The target is elongation factor 1-beta from a Candidatus Bathyarchaeota archaeon, possibly a single domain of this protein-synthesis factor.

Target sequence: MRILGGICMGRVMATIRVFPSTTEEDLNLLVESIDAKLPSEARLYTYRREPIAFGIEALILEVIVPEETMGEVLDRVEEAIRSVEGVSEVEVILTRRV

The binder is a nanobody, numbered sequentially along its chain, which starts as: QVQLVESGGGLVQTGDSLRLSCAASGRISGITMMGWFRQAPGKERELVAAIEWPRGITYYADFAKGRFTISRDNAKNMLYLRMSSLKPEDTAVYYCAAEARIIVGGEKQSVIYWGQGTQVTVSS

Backbone model:
């Protein structure tokens, strides 16, 4: 937790599952497109692939956001991710304070 | 065991639409994904579209985006593929498939069940 001017600036790690819209999506390029569209308050920490079925994979993103504005920022993160060509659906799996 | 039965294939002209149907029966509670594959003469079988259960998230091959729509009727245990703007390149045998998680010897495993296929032929 960082303190600035007497205000506690907590951080939250959001685990987000991203489902590609095509079976042949280049997930590395998809991550690059997602990262470019994240709001300035959010930071992509890491990502991994998650097998689903039929050889299809989803992305699992770990995104850091401020605790104080988590709800608003995560809404904008989800909207940003959904706006990327190649994304079918976005699901916030969990959040945890970091 | 899951049984899958396709219907709705046939001979159509370029630009036509068709709806394929797949009836699922048997022990369907373990199904996590259903989809349509196709195989043209001399080609490998390829995924056309899939729909995930229970969320209903859909996936499409690049060639299918904008032209094909996969959907599921959970009450009737039916899977559909609506194909529009058909081209001769879409000529193939179309297969319904289901992936299920089952327990074999105390371990979770994935099994894919296949229908027998339905022919779609698109003439010029």
């Amino acid at each position: 937790m960082r303190i600035l001017g007497g205000i506690c600036m907590g951080r939250v790690m959001a685990t987000i599952r991203v489902f590609p819209s095509t079976t042949e999506e280049d997930l590395n390029l998809l991550v690059e497109s997602i990262d470019a569209k994240l709001p300035s308050e959010a930071r992509l920490y890491t990502y991994r692939r998650e097998p689903i079925a039929f050889g299809i994979e989803a992305l699992i993103l770990e995104v850091i956001v401020p605790e104080e504005t988590m709800g608003e920022v995560l809404d904008r993160v989800e909207e940003a991710i959904r706006s990327v060509e190649g994304v079918s659906e976005v699901e916030v799996i969990l959040t945890r304070r970091v | 065991q899951v049984q899958l039965v396709e219907s709705g294939g046939g001979l159509v002209q370029t630009g036509d639409s068709l709806r394929l149907s797949c009836a699922a029966s048997g022990r369907i509670s373990g199904i996590t994904m259903m989809g349509w594959f196709r195989q043209a003469p001399g080609k490998e079988r390829e995924l056309v579209a899939a729909i995930e259960w229970p969320r209903g998230i859909t996936y499409y091959a690049d060639f299918a985006k904008g032209r094909f729509t996969i959907s599921r009727d959970n009450a009737k245990n039916m899977l559909y593929l609506r194909m529009s703007s058909l081209k001769p390149e879409d000529t193939a045998v179309y297969y319904c498939a289901a992936e299920a998680r089952i327990i074999v010897g105390g371990e979770k495993q994935s099994v894919i069940y296949w229908g027998q296929g339905t022919q779609v032929t698109v003439s010029s």

The target's site combines strand residues (R17, F19, P20, I52, A53, I56, S88, E89, E91 and I93) with loop residues (S21 through E24, and F54). In the starting design, binder M33, F37, L47, A50, A97, E99 and I112 surround target F54, while CDR2 and the adjoining framework meet target F19, T22 and their neighbors. All structures and changes in binding here are computer predictions, with no experimental observation behind them. Each variant is compared with its parent, the best design up to that point.

What does R55Y do in CDR2? Computed binding goes down. The parent's arginine forms a salt bridge with target E91, although it also lies near the like-charged target R17. The variant has no reliable pose, but tyrosine is neutral, so losing the charge pair is a plausible cause.

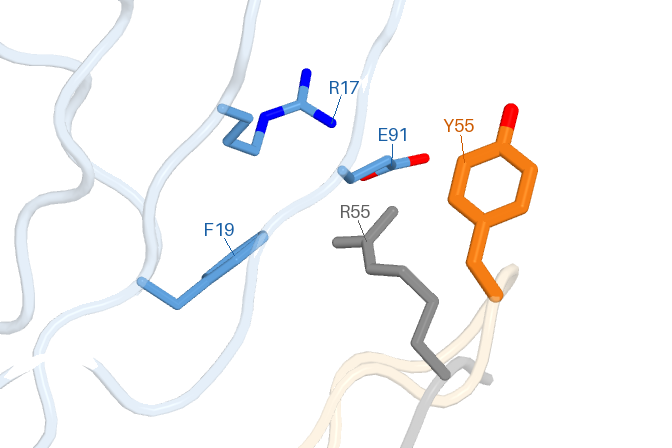
R55Y near target R17, F19 and E91, with the old side chain gray, the new one orange and target residues blue. Here and below, any dashes link polar atoms that lie close in one sampled model; a bond that most other predictions lack is treated as absent in the text.

How does A50E, also in CDR2, fare? It ranks far lower. The alanine rests against target F54, and the glutamate variant cannot be placed with confidence. A longer, charged side chain probably fits poorly beside that nonpolar ring.

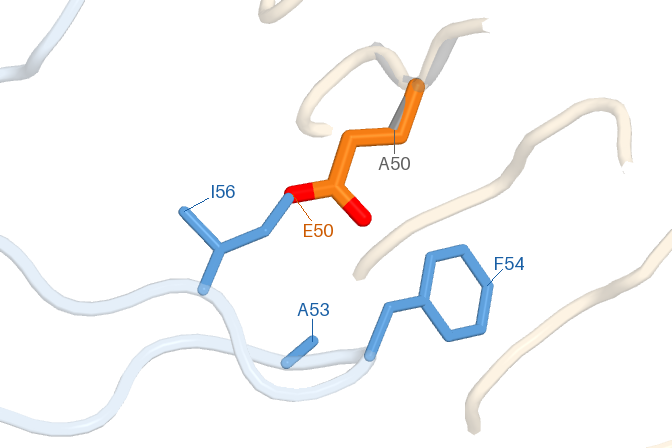
A50E laid onto the parent's pose, with target A53, F54 and I56.

And A97L in CDR3? It is predicted to weaken binding. This alanine also touches target F54. Leucine keeps the hydrophobic character but needs more room, which may be the difficulty, though the resulting pose is uncertain.

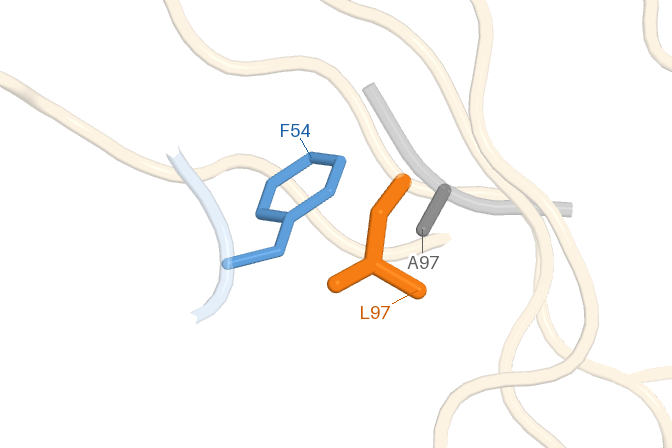
A97L beside target F54.

What about A97W? Computed binding drops sharply, again without a dependable pose. Tryptophan is bulkier than leucine and fares worse, suggesting little spare space between this position and target F54.

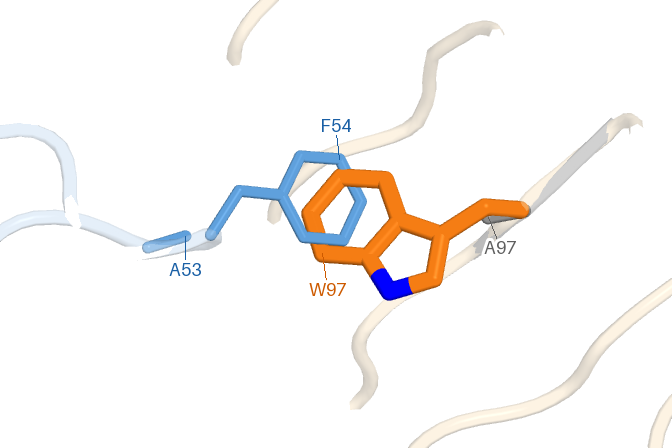
A97W laid onto the parent's pose, with target A53 and F54.

What happens with G35F+I57V? The pair is inferior by the score. In the parent, G35 in CDR1 only grazes target F54, and I57 in CDR2 lies against target F19 and E89. The added ring could crowd F54, or the shorter valine could lose contact, but the pose is unresolved and neither substitution can be singled out.

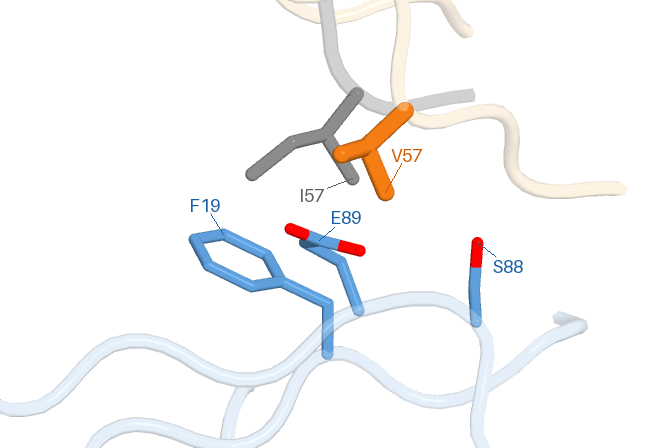
I57V with target F19, S88 and E89.

How does E99H in CDR3 compare? It is predicted to improve binding and becomes the parent. Glutamate touches target A53 and F54 and hydrogen-bonds to the F54 backbone; histidine keeps both contacts without that bond. Binder M33 gains contact with target I56, while binder Y60 loses its backbone hydrogen bond to target S21. A largely neutral ring may suit this hydrophobic patch better than a carboxylate.

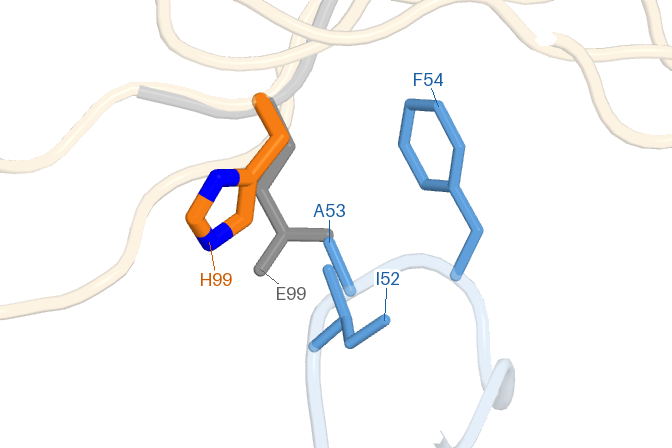
E99H with target I52, A53 and F54.

What follows from A97N? The variant ranks much lower and yields no trustworthy pose. Asparagine puts a larger, polar group where alanine's methyl meets target F54, so both size and polarity may count against it.

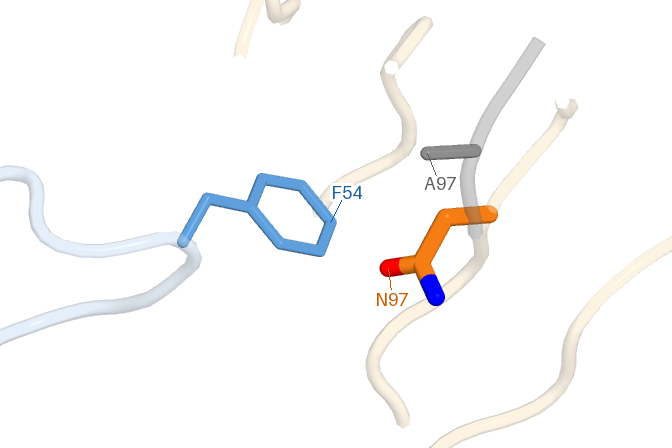
A97N beside target F54.

What is the effect of I57T+I112F? Together they are predicted to impair binding severely. Threonine shortens the side chain facing target F19 and E89, while phenylalanine enlarges the CDR3 residue touching target F54. Crowding near F54 is one possibility, but the placement is uncertain and the two effects cannot be separated.

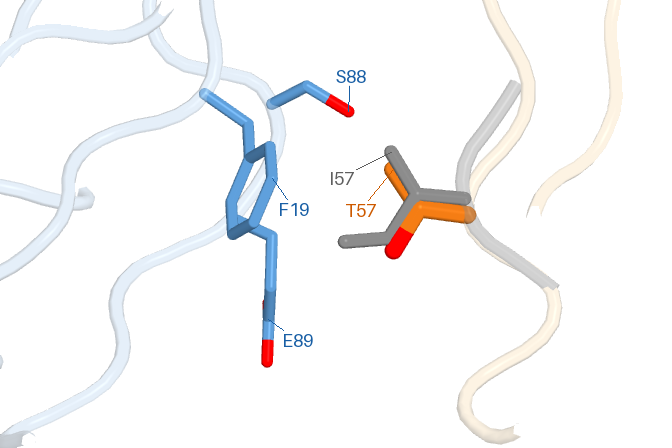
I57T with target F19, S88 and E89.

And Y59I+I112T? Computed binding goes up, and both substitutions are carried forward. In CDR2, tyrosine 59 touches target I52 and I56, whereas isoleucine meets target T22, T23 and I56. Threonine 112 only brushes target F54, where isoleucine made firm contact. Binder T58 gains a backbone hydrogen bond to target S88 and binder Y60 regains its bond to target S21, although binder M33 and R55 lose contact with target I56 and F19, respectively. The more compact pair may let the backbones settle together, but neither substitution can be credited alone.

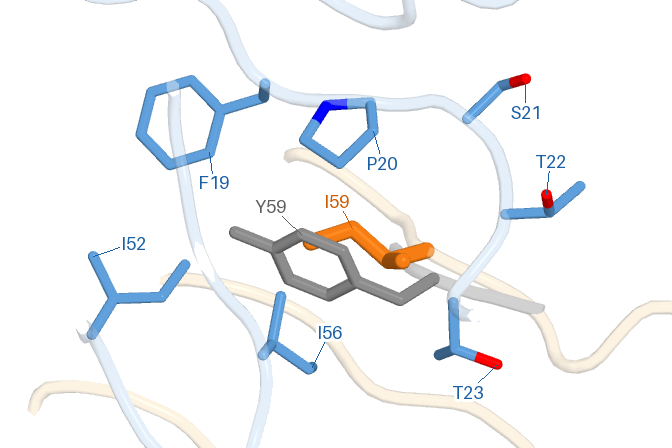
Y59I with target F19, P20, S21, T22, T23, I52 and I56.

What does R55F do? It ranks lower. Arginine's salt bridge with target E91 gives way to a glancing contact from phenylalanine. As with tyrosine, an aromatic ring seems a poor replacement for a positive charge facing this glutamate.

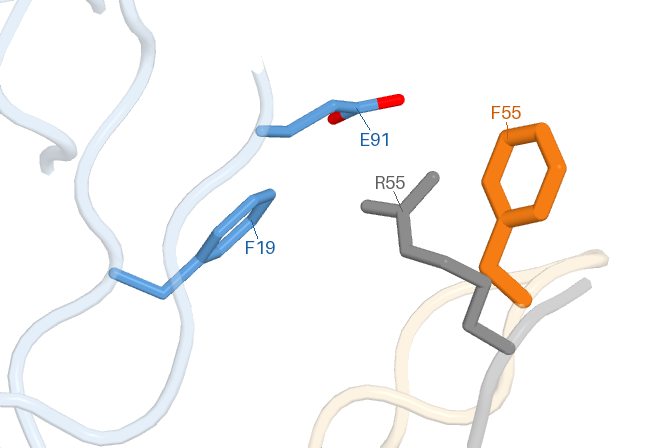
R55F with target F19 and E91.

How does I59V+A97L fare? It is predicted to weaken binding. Valine still touches target T22, T23 and I56, leucine still touches target F54, and binder R55 comes near the like-charged target R17. These similar contacts explain little. A97L alone lowered the ranking of an earlier parent, so it may contribute here, leaving valine's effect unknown.

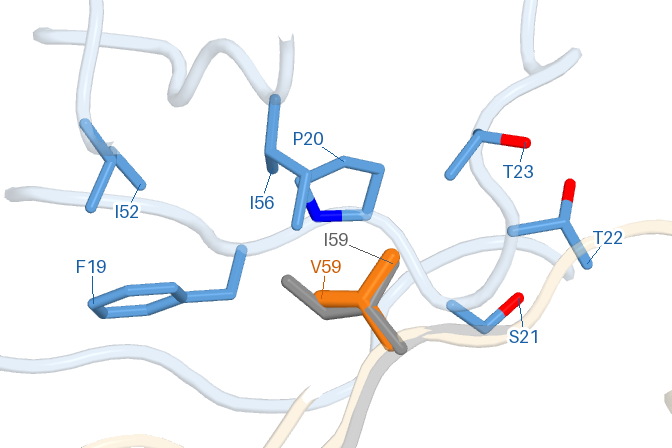
I59V with target F19, P20, S21, T22, T23, I52 and I56.

What about R55E+A97K? This variant is far inferior by the score. Glutamate 55 loses the salt bridge to target E91 and finds no stable partner, while lysine 97 keeps contact with target F54 but brings a long, charged side chain to it. Binder L47 leaves target T23 and F54, and the bond from binder T58 to target S88 disappears. Either substitution could be responsible.

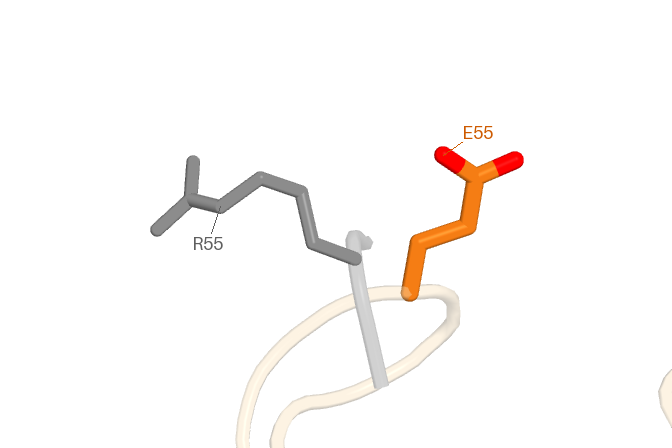
R55E with the parent laid onto the new pose, where no target residue is close enough to be drawn.

What happens with I57Y? Computed binding is essentially unchanged, so the parent stays. Tyrosine touches target F19 and E89 as isoleucine does, and binder M33 and I59 pick up contacts with target F19 and P20, respectively. The position apparently has room for a ring, though the extra contacts bring no clear advantage.

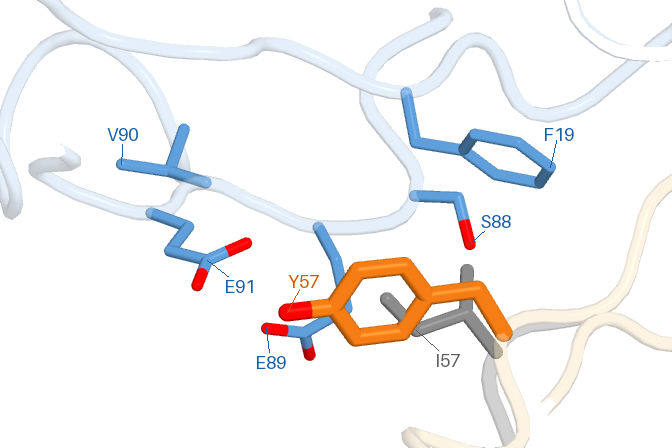
I57Y with target F19, S88, E89, V90 and E91.

How does G35N+A98D compare? Computed binding falls steeply, and no convincing pose emerges. G35 in CDR1 and A98 in CDR3 both just skim target F54 in the parent. Larger polar or charged groups could disturb the nonpolar surroundings of that ring, or the nanobody's own packing, and their separate roles are unknown.

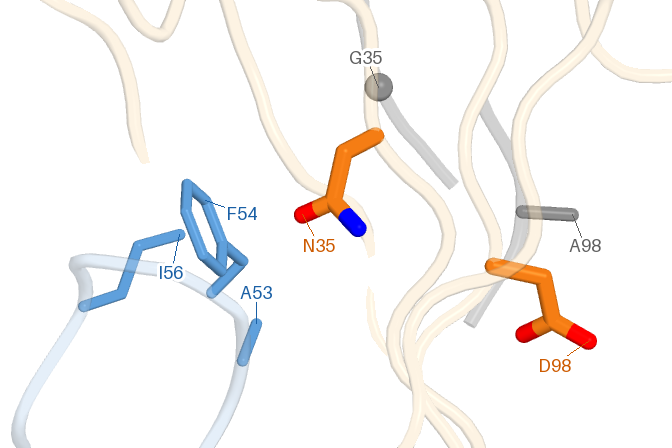
G35N and A98D with target A53, F54 and I56.

And I59S? It is predicted to impair binding greatly. Isoleucine sits firmly against target T22, T23 and I56, whereas serine makes only faint contact with these and with target P20 and S21. Binder R55 also approaches target R17. A small polar residue probably leaves this space underfilled.

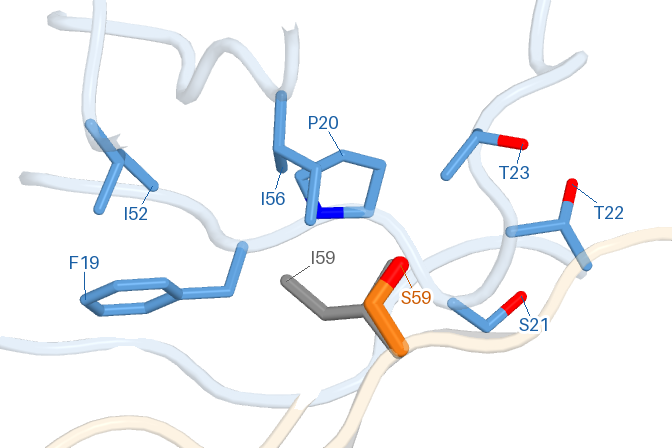
I59S with target F19, P20, S21, T22, T23, I52 and I56.

What does A50L do? It ranks lower, and the pose shifts. Leucine touches target F54 as alanine does, and binder T112 now presses on that ring too. However, binder L47 loses target T23 and F54, binder I59 loses target T22, and binder R55 nears target R17. The extra bulk seems to push the nanobody out of position, consistent with the result for glutamate here.

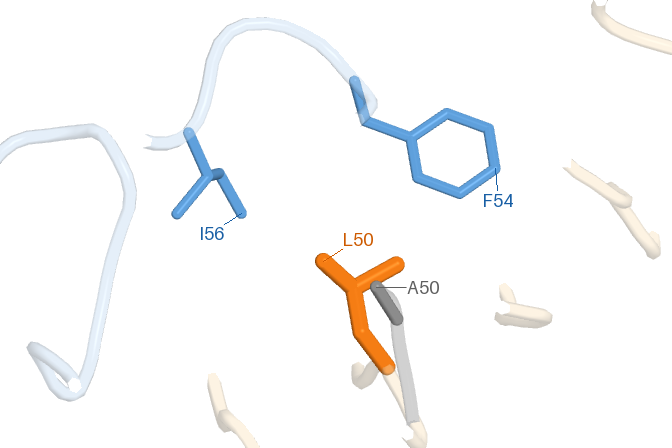
A50L with target F54 and I56.

What is the effect of I57N? It is predicted to strengthen binding and is kept. Asparagine retains isoleucine's contacts with target F19 and E89. Binder M33 regains target I56, and binder E52 forms a salt bridge with target R17, though binder R55 also lies near that arginine. An amide may suit this partly charged surface and allow the new charge pair, but the unchanged partners of residue 57 do not explain the gain themselves.

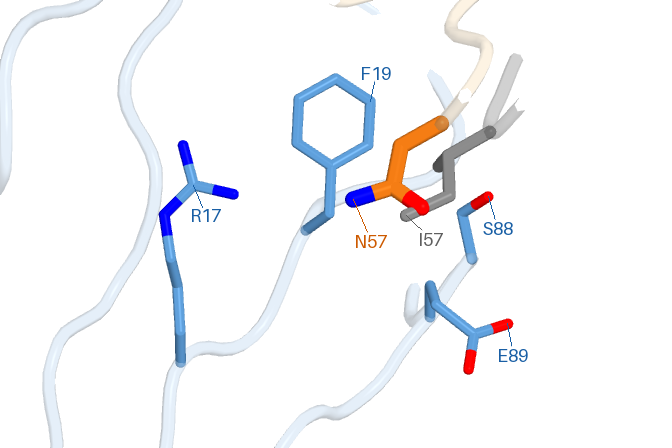
I57N with target R17, F19, S88 and E89.

The best design overall is I57N+Y59I+E99H+I112T. It ranks far higher than the start and has a confidently predicted interface.

Final sequence: QVQLVESGGGLVQTGDSLRLSCAASGRISGITMMGWFRQAPGKERELVAAIEWPRGNTIYADFAKGRFTISRDNAKNMLYLRMSSLKPEDTAVYYCAAHARIIVGGEKQSVTYWGQGTQVTVSS

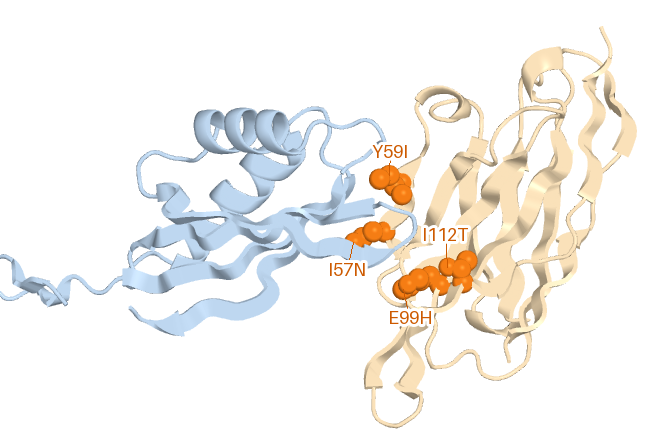
The whole final complex, with the target pale blue, the binder pale orange and side chains that differ from the start as orange spheres.

What does this target want from a binder? The predictions favor a snug, mostly nonpolar pocket for target F54, lined by binder M33, F37, L47, A50, A97 and H99. Alanine is preferred at 50 and 97, where every larger replacement appears in a lower-ranking variant, and histidine is preferred to glutamate at 99. Enlarging binder 35, 98 or 112 also looks unpromising, although those positions were changed only in pairs.

Beyond that pocket, the predictions favor a medium-sized hydrophobic residue at binder 59, with isoleucine filling the space by target T22, T23 and I56 far better than serine. Binder 57 tolerates isoleucine or tyrosine and does best with asparagine. Arginine is favored at binder 55, opposite target E91, and the best design also pairs binder E52 with target R17 and has backbone hydrogen bonds from binder T58 and Y60 to target S88, S21 and T23. The changes to avoid, by these predictions, are adding bulk or charge deep in the F54 pocket, shrinking 59 to a small polar residue, and removing the positive charge at 55.